Tuning a minibinder against a LysR substrate-binding domain

The surface this binder covers is rich in arginine, with a helix at its center and loops and short stretches of strand on either side. It belongs to a LysR substrate-binding domain-containing protein from Alphaproteobacteria, and the sequence shown may be just one domain of that protein.

Target sequence: MTSALPFAGRLRLGVLPSIGPYLLPQVVQRLHGTLPDLRILVREENTRNLEDGLKTGRLDAIISTPEDHPNTIQKRLFNEKLWVAVATDDPLAGQAEIGPEALTGRRLLTLDRGHRLSRIVYALAAACGGVVSDDYEGTSLDSILLMAATGTGVAVLPELFARRQAIYREEVVVAPLRMVDAHRDIALLFPVGTDEEAGFAQLTEALRRAAASFGLQPLAG

The starting design is a 66-residue minibinder: NKEIIKELIKKAYPLLYIAENKRYQYGPKDGSYDYSDNPEEAKMYKFYDELVQEAEEILDILEELQ

A model of the two together, with the target as the first chain:
């Protein structure tokens, strides 16, 4: 006698582009051993489009920032600090950690408005006297890194992307940003009233373990 | 003009961010529609939720004009 598969065997999962490519492969690998017949259909979207997908029922669950998705059940996964990337010849390149005073007067590079990352960067710029660049609206973190490598601005990056991708780029130097508010929580979120508690508990545990294996600060709840 | 629109956008983003964080601070954490025993928190949640919606609409208009 076999148990019914969680999610009726199929989960439509939305995820931030800064998270999906760097976290989900390990999660799928972990779940294959316990839920081999579960199909996870992944869509990478910005924060705003993830909200729309969840509200319209196109997505069953999302991995995103809890502040942007009211009226959801939220399983916290990890906290993600912000990092910066600069060209290798930038005066900041020699610093192991970047303080907010170093961003005064600097041009900050970020994603389009649909991402919460952009709103965080605008708030940091206002607090530290930096200026968000309006000359380039990046649609990807890789594009922002390429611009940072030219010396035209400072890229502000989430920790998972910095640890799994940006640190390996020879044309930039990356370092964590030392500011109290330079971070975000990442959570698994799904609609109120969803009757898949066991399935979401297994998914939550796999996500937390994968994040911890990459050195991210775990969250409970 | 376009320079004024760009300046308004730059100012509006931090305000939207603050409103979103305040909405979250006062909102239910488990997705429940039951408000806490504190009706002041319920009022603050509704206030900031409306503020977020208005700010998003303003930003949509500004970006179309950009």
């Amino acid at each position: 006698m076999t148990s019914a598969l969680p999610f009726a065997g199929r989960l439509r999962l939305g995820v931030l582009p800064s998270i999906g490519p760097y976290l989900l492969p390990q999660v799928v690998q972990r779940l294959h051993g316990t839920l081999p017949d579960l199909r996870i259909l992944v869509r990478e979207e910005n924060t705003r489009n993830l909200e729309d997908g969840l509200k319209t029922g196109r997505l069953d669950a999302i991995i995103s920032t809890p502040e942007d998705h009211p009226n959801t059940i939220q399983k916290r996964l990890f906290n993600e600090k912000l990092w910066v990337a600069v060209a290798t010849d930038d005066p900041l390149a020699g610093q192991a950690e970047i303080g907010p005073e170093a961003l005064t007067g600097r041009r900050l590079l970020t994603l389009d408005r649909g991402h919460r990352l952009s709103r965080i960067v605008y708030a940091l710029a206002a607090a530290c006297g930096g200026v968000v660049s309006d000359d380039y609206e990046g649609t990807s973190l890789d594009s922002i890194l390429l611009m940072a490598a030219t010396g035209t601005g400072v890229a502000v990056l989430p920790e998972l992307f910095a640890r799994r991708q940006a640190i390996y780029r020879e044309e930039v130097v990356v370092a964590p940003l030392r500011m109290v508010d330079a971070h975000r929580d990442i959570a698994l979120l799904f609609p109120v009233g969803t009757d898949e508690e066991a399935g979401f508990a297994q998914l939550t545990e796999a996500l937390r373990r994968a994040a911890a294996s990459f050195g991210l600060q775990p969250l409970a709840g | 003009n376009k320079e004024i629109i760009k300046e308004l956008i730059k100012k509006a983003y931090p305000l939207l961010y603050i409103a979103e964080n305040k909405r979250y601070q006062y909102g239910p954490k488990d997705g429940s529609y039951d408000y806490s025993d504190n009706p002041e928190e319920a009022k603050m949640y509704k206030f900031y939720d409306e503020l977020v919606q208005e700010a998003e609409e303003i930003l949509d208009i500004l970006e179309e004009l950009q």

All structures and outcomes here are computed rather than measured, so every statement about binding is a prediction.

Most of the starting contacts come from the binder's helix 1. Its Lys10, Tyr13, Leu16, Tyr17, Glu20 and Asn21 lie along the target helix that carries Arg116, Arg119 and Tyr122, while its Arg23 and Tyr24 reach the region around the target's Glu67. Helix 3 of the binder gathers Glu56, Leu59, Asp60 and Glu63 around the target's Arg113. Each round makes one mutation in the working design, meaning the best binder so far, and is judged against it.

Round 1 makes I9K in helix 1, replacing an isoleucine that has no consistent contact with the target. The variant comes out ahead in the prediction and becomes the working design. The new lysine only grazes the target's Tyr122 and Glu137. Elsewhere, the salt bridge to target Arg48 passes from binder Asp60 to Glu56, and binder Tyr33 leaves target Asn71. A positive charge near the target's glutamate may help, though such light contact cannot establish the cause.

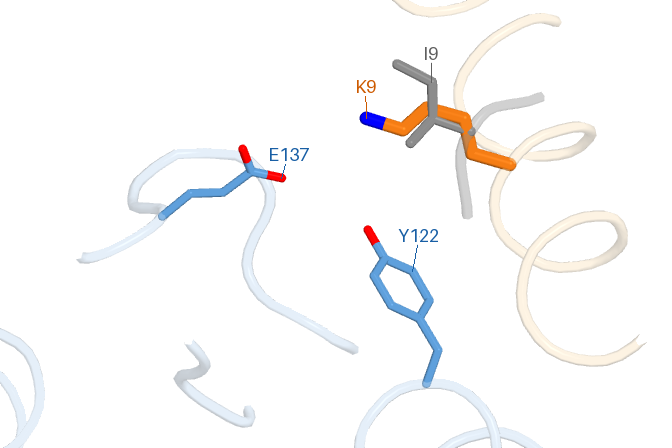
The I9K site, with the old side chain in gray, the new one in orange, and target residues Tyr122 and Glu137 in blue. The close-ups each come from a single predicted structure, whose polar contacts are dashed; the text goes by what most predictions agree on, which may be fewer bonds.

Round 2 tries Y17E on a helix 1 tyrosine that rests against the target's Arg116, Arg119, Ile120 and Ala123. In the prediction it falls far behind, and the binder cannot be placed reliably. Glutamate might seem a natural partner for arginines, but an arginine also offers a flat end and a hydrocarbon stem. A ring probably covers those, and the nonpolar residues beside them, in a way a carboxylate cannot.

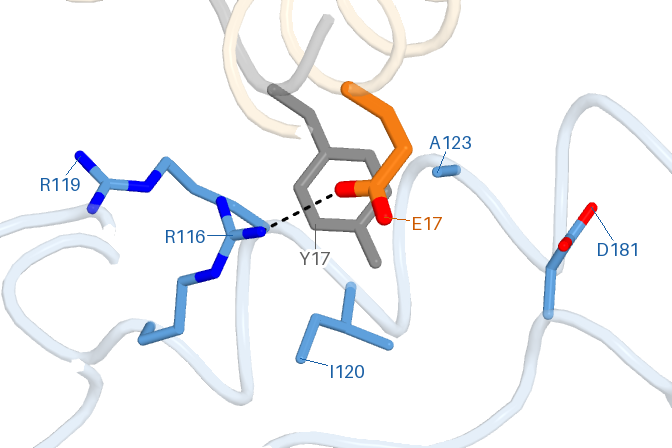
Y17E, shown with target residues Arg116, Arg119, Ile120 and Ala123.

In round 3, Y24W enlarges a helix 1 ring that sits on the target's Pro66 and Glu67. This variant comes out far behind in the prediction. There is no trustworthy model of the complex from which to read new contacts. Aromatic rings often stack well on proline, so the result suggests that this site depends on tyrosine's particular shape or its hydroxyl.

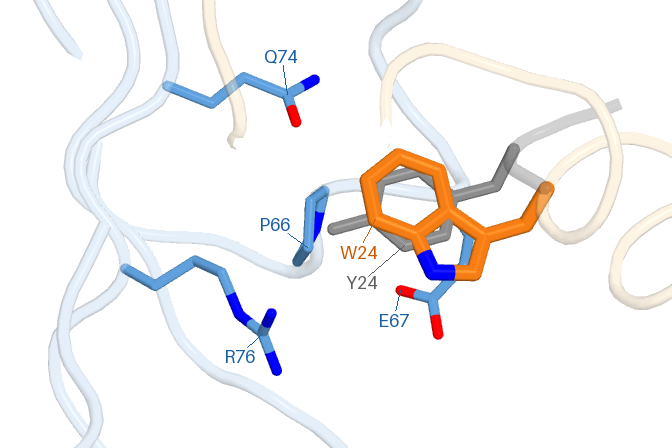
Y24W beside the target's Pro66, Glu67, Gln74 and Arg76.

Round 4 introduces N21D, where the binder's asparagine hydrogen-bonds to target Arg116. The prediction puts it far behind, with the binder's position left uncertain. Aspartate is nearly the same size and could in principle pair with the arginine. However, it gives up the amide's hydrogen-bond donor and adds negative charge near binder Glu20 and target Glu67, either of which could be costly.

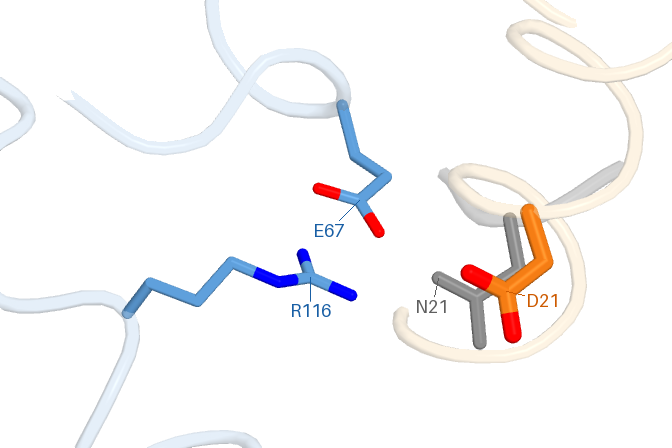
N21D with target residues Glu67 and Arg116.

Round 5 reverses a charge in helix 1 with R23E. The original arginine donates a hydrogen bond to the backbone of target Glu67 and leans on target Pro70. The mutation lands far behind in the prediction and yields no dependable bound arrangement. Glutamate cannot donate that bond, and the target's acidic Glu67 and Asp68 may repel it.

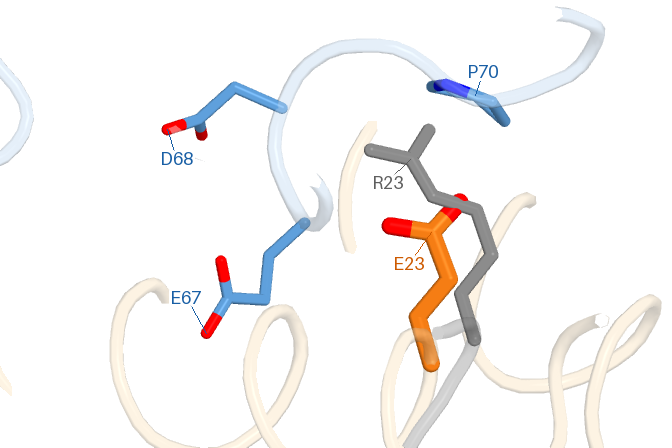
R23E near the target's Glu67, Asp68 and Pro70.

Round 6 returns to the binder tyrosine over target Pro66 and Glu67, making it branched and aliphatic with Y24I. The variant trails far behind in the prediction, and its placement is unresolved. Hydrophobic character alone seems insufficient here, perhaps because isoleucine lacks the flat face, reach and polar tip of tyrosine.

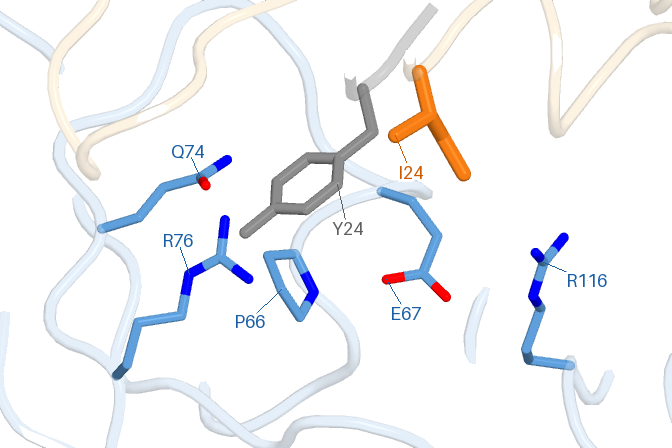
Y24I among target residues Pro66, Glu67, Gln74, Arg76 and Arg116.

In round 7, Y24D swaps the same ring on target Pro66 and Glu67 for a short acid. It comes out far behind in the prediction, again without a credible docking. Tryptophan, isoleucine and aspartate may all miss the same combination: a ring that fits the proline and a hydroxyl that can reach target Arg76, as the tyrosine's does in the starting model.

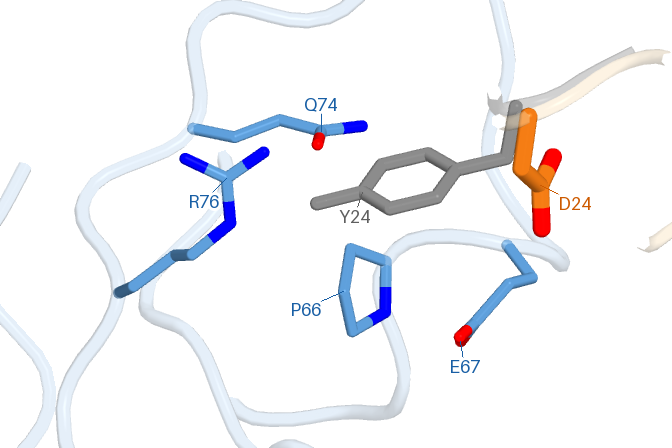
Y24D laid onto the earlier design's pose, with target residues Pro66, Glu67, Gln74 and Arg76.

Round 8 moves to helix 3 with D60F, replacing an aspartate that forms a salt bridge with target Arg113. The prediction places it behind, so the working design still carries only I9K. The modelled complex is too uncertain to show what the phenylalanine touches. A ring can stack on arginine, but here it probably does not repay the lost charge pair.

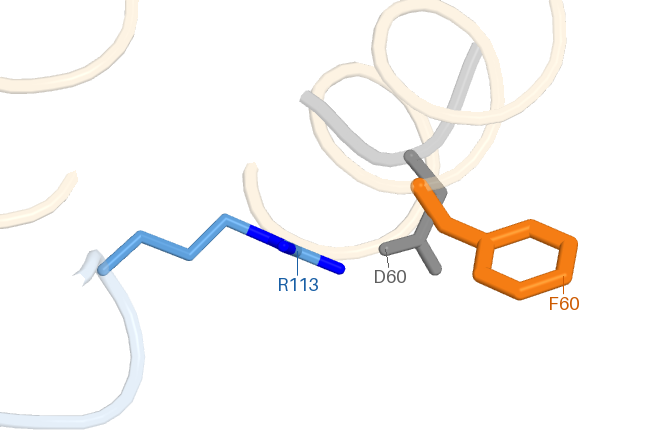
D60F and the target's Arg113.

Round 9 makes K10Q, at a helix 1 lysine that now only brushes target Tyr122. This one comes out ahead in the prediction and is carried forward. The glutamine settles against that tyrosine and hydrogen-bonds to the backbone of target Val132. Its neutral amide likely helps by tying the binder to a target loop while its stem rests on the neighboring helix.

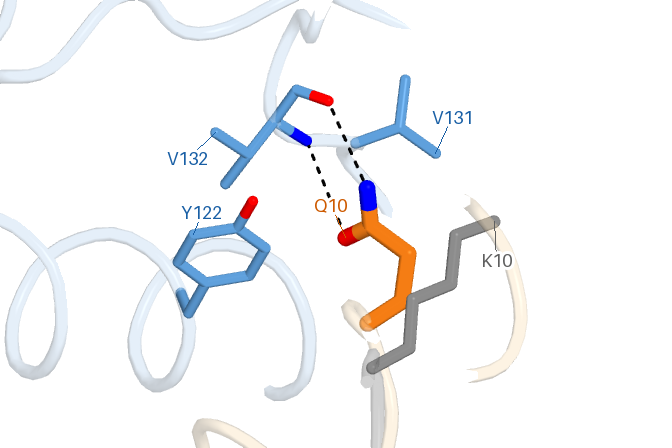
K10Q with target residues Tyr122, Val131 and Val132.

Round 10 tests E20R. The binder's glutamate forms salt bridges with target Arg116 and Arg119, but also sits near the like charge of target Asp68. The reversal finishes far behind in the prediction. The new arginine does pair with that aspartate, yet the binder shifts: its Gln10 trades target Tyr122 and Val132 for Arg113, and its Tyr13 leaves target Arg119 and meets Gly114. The original salt bridges appear to be worth much more than relief from the nearby repulsion.

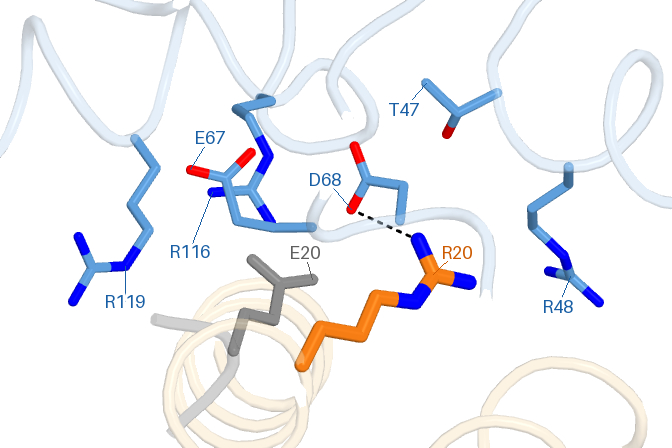
E20R amid target residues including Glu67, Asp68, Arg116 and Arg119.

In round 11, L16N puts a polar side chain in place of a helix 1 leucine lying against target Arg119. The two designs come out about level in the prediction, and the leucine stays. Asparagine touches the same arginine, and added contacts elsewhere, such as binder Pro14 on target Ala123, bring no net gain. This position does not seem to require a hydrophobic residue.

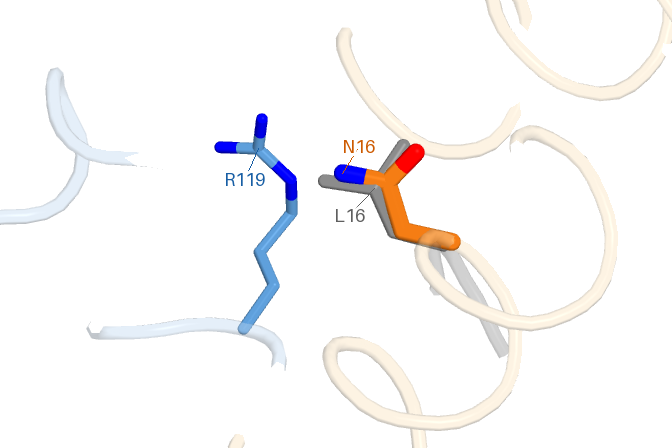
L16N next to the target's Arg119.

Round 12 applies E56K to a helix 3 glutamate that pairs with target Arg48 and Arg113 and also hydrogen-bonds to the latter through its own backbone. The variant drops behind in the prediction. The lysine finds no lasting partner, and binder Leu59 loses its contact with target Arg113. A positive side chain facing these arginines presumably turns attraction into repulsion.

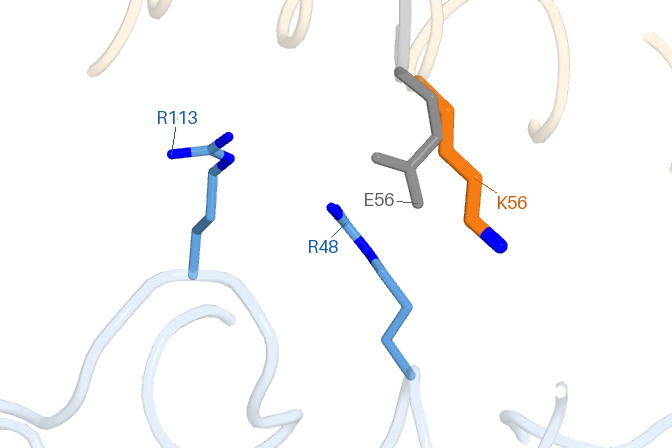
E56K with target residues Arg48 and Arg113.

Round 13 tries Q10L, replacing the binder glutamine that touches target Tyr122 and bonds to the backbone of Val132. Leucine comes out behind in the prediction, so glutamine remains. The new side chain makes only glancing contact with target Tyr122, Ala125, Ala126 and Gly130, and binder Pro14 comes away from that tyrosine. Neither leucine nor the earlier lysine makes the backbone hydrogen bond, which supports it as a source of glutamine's advantage.

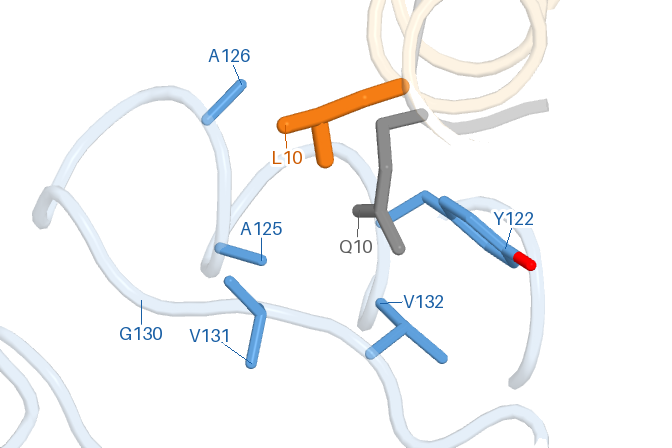
Q10L with the target's Tyr122, Ala125, Ala126, Gly130, Val131 and Val132.

Round 14 shortens the binder's C-terminal side chain, which lightly touches target Asp134, with Q66N. The prediction is essentially a tie, and the mutation is not kept. Asparagine makes the same faint contact, as might be expected at a loosely held chain end. Binder Lys9 gains a salt bridge to target Asp134 and binder Tyr13 meets target Ser118, without changing the outcome.

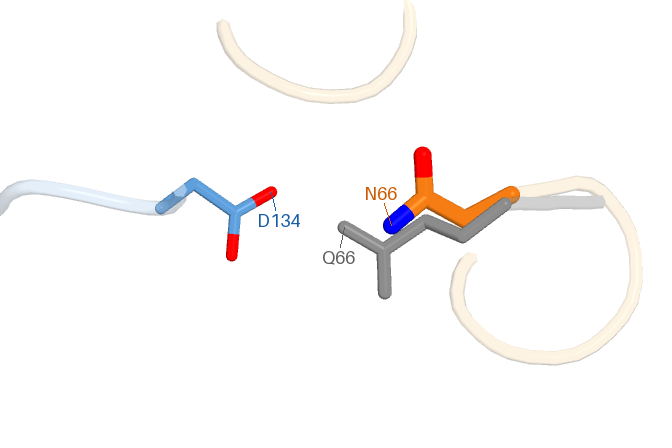
Q66N beside target residue Asp134.

Round 15 makes K6F near the start of helix 1, where the lysine lies against target Asp134 but close to the positive charge of target Arg107. The variant comes out ahead in the prediction and becomes the working design. Phenylalanine spreads over the target's Val131, Val132 and Asp134. The binder also gains a salt bridge from Lys9 to target Asp134, and packing from Gln10 to target Val131 and from Pro14 to target Ala123. Covering the valines and removing a repulsion may both contribute.

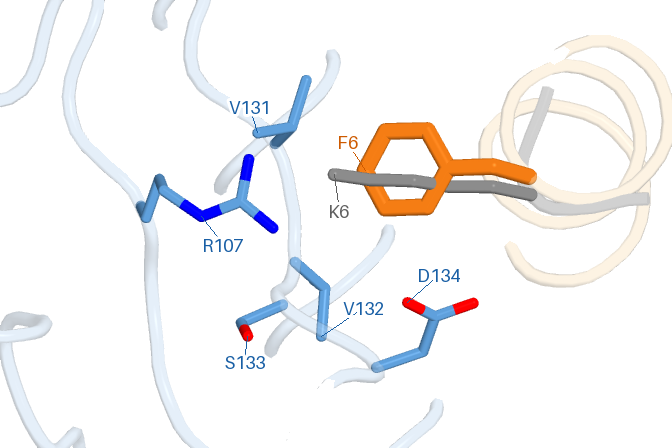
K6F with target residues Arg107, Val131, Val132, Ser133 and Asp134.

The best design overall combines K6F, I9K and K10Q. It comes out far ahead of the starting design in the prediction, and its interface is modelled with confidence.

Final sequence: NKEIIFELKQKAYPLLYIAENKRYQYGPKDGSYDYSDNPEEAKMYKFYDELVQEAEEILDILEELQ

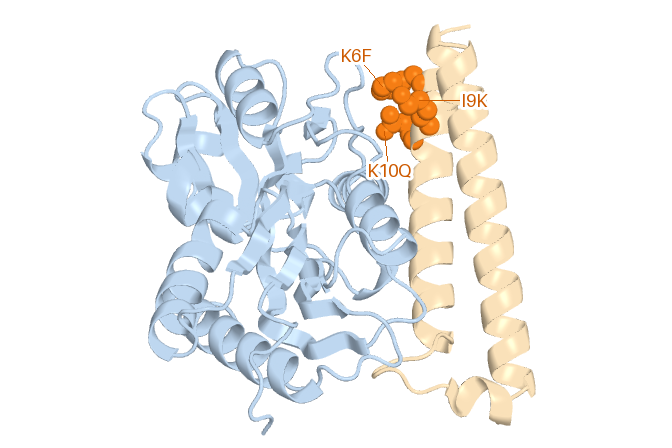
The whole final complex, with the target in pale blue, the binder in pale orange and the side chains that differ from the start as orange spheres.

Against this target, the predictions favor a binder whose helix 1 carries most of the interface. They favor Tyr17 lying across the target's central helix, acidic Glu20 pairing with target Arg116 and Arg119, and a neutral amide at binder position 21. Binder position 24 is best served by tyrosine, which in the final model covers target Pro66 and Glu67 and hydrogen-bonds to Gln74 and Arg76. Arginine is much preferred to glutamate at binder position 23, although it is not among the final model's contacts. On helix 3, acids at positions 56 and 60 suit the target's Arg113, with the first also reaching Arg48.

The predicted gains lie at the edge of the site, along the target loop from Val131 to Glu137. There the binder does best with an aromatic ring at position 6, a lysine at 9 that pairs with target Asp134 and Glu137, and a glutamine at 10 that bonds to the loop's backbone. Binder positions 16 and 66 tolerate asparagine without benefit. The predictions argue against replacing the binder's Tyr17 or Tyr24, reversing charges that already form salt bridges, and adding acids simply because the target is rich in arginine.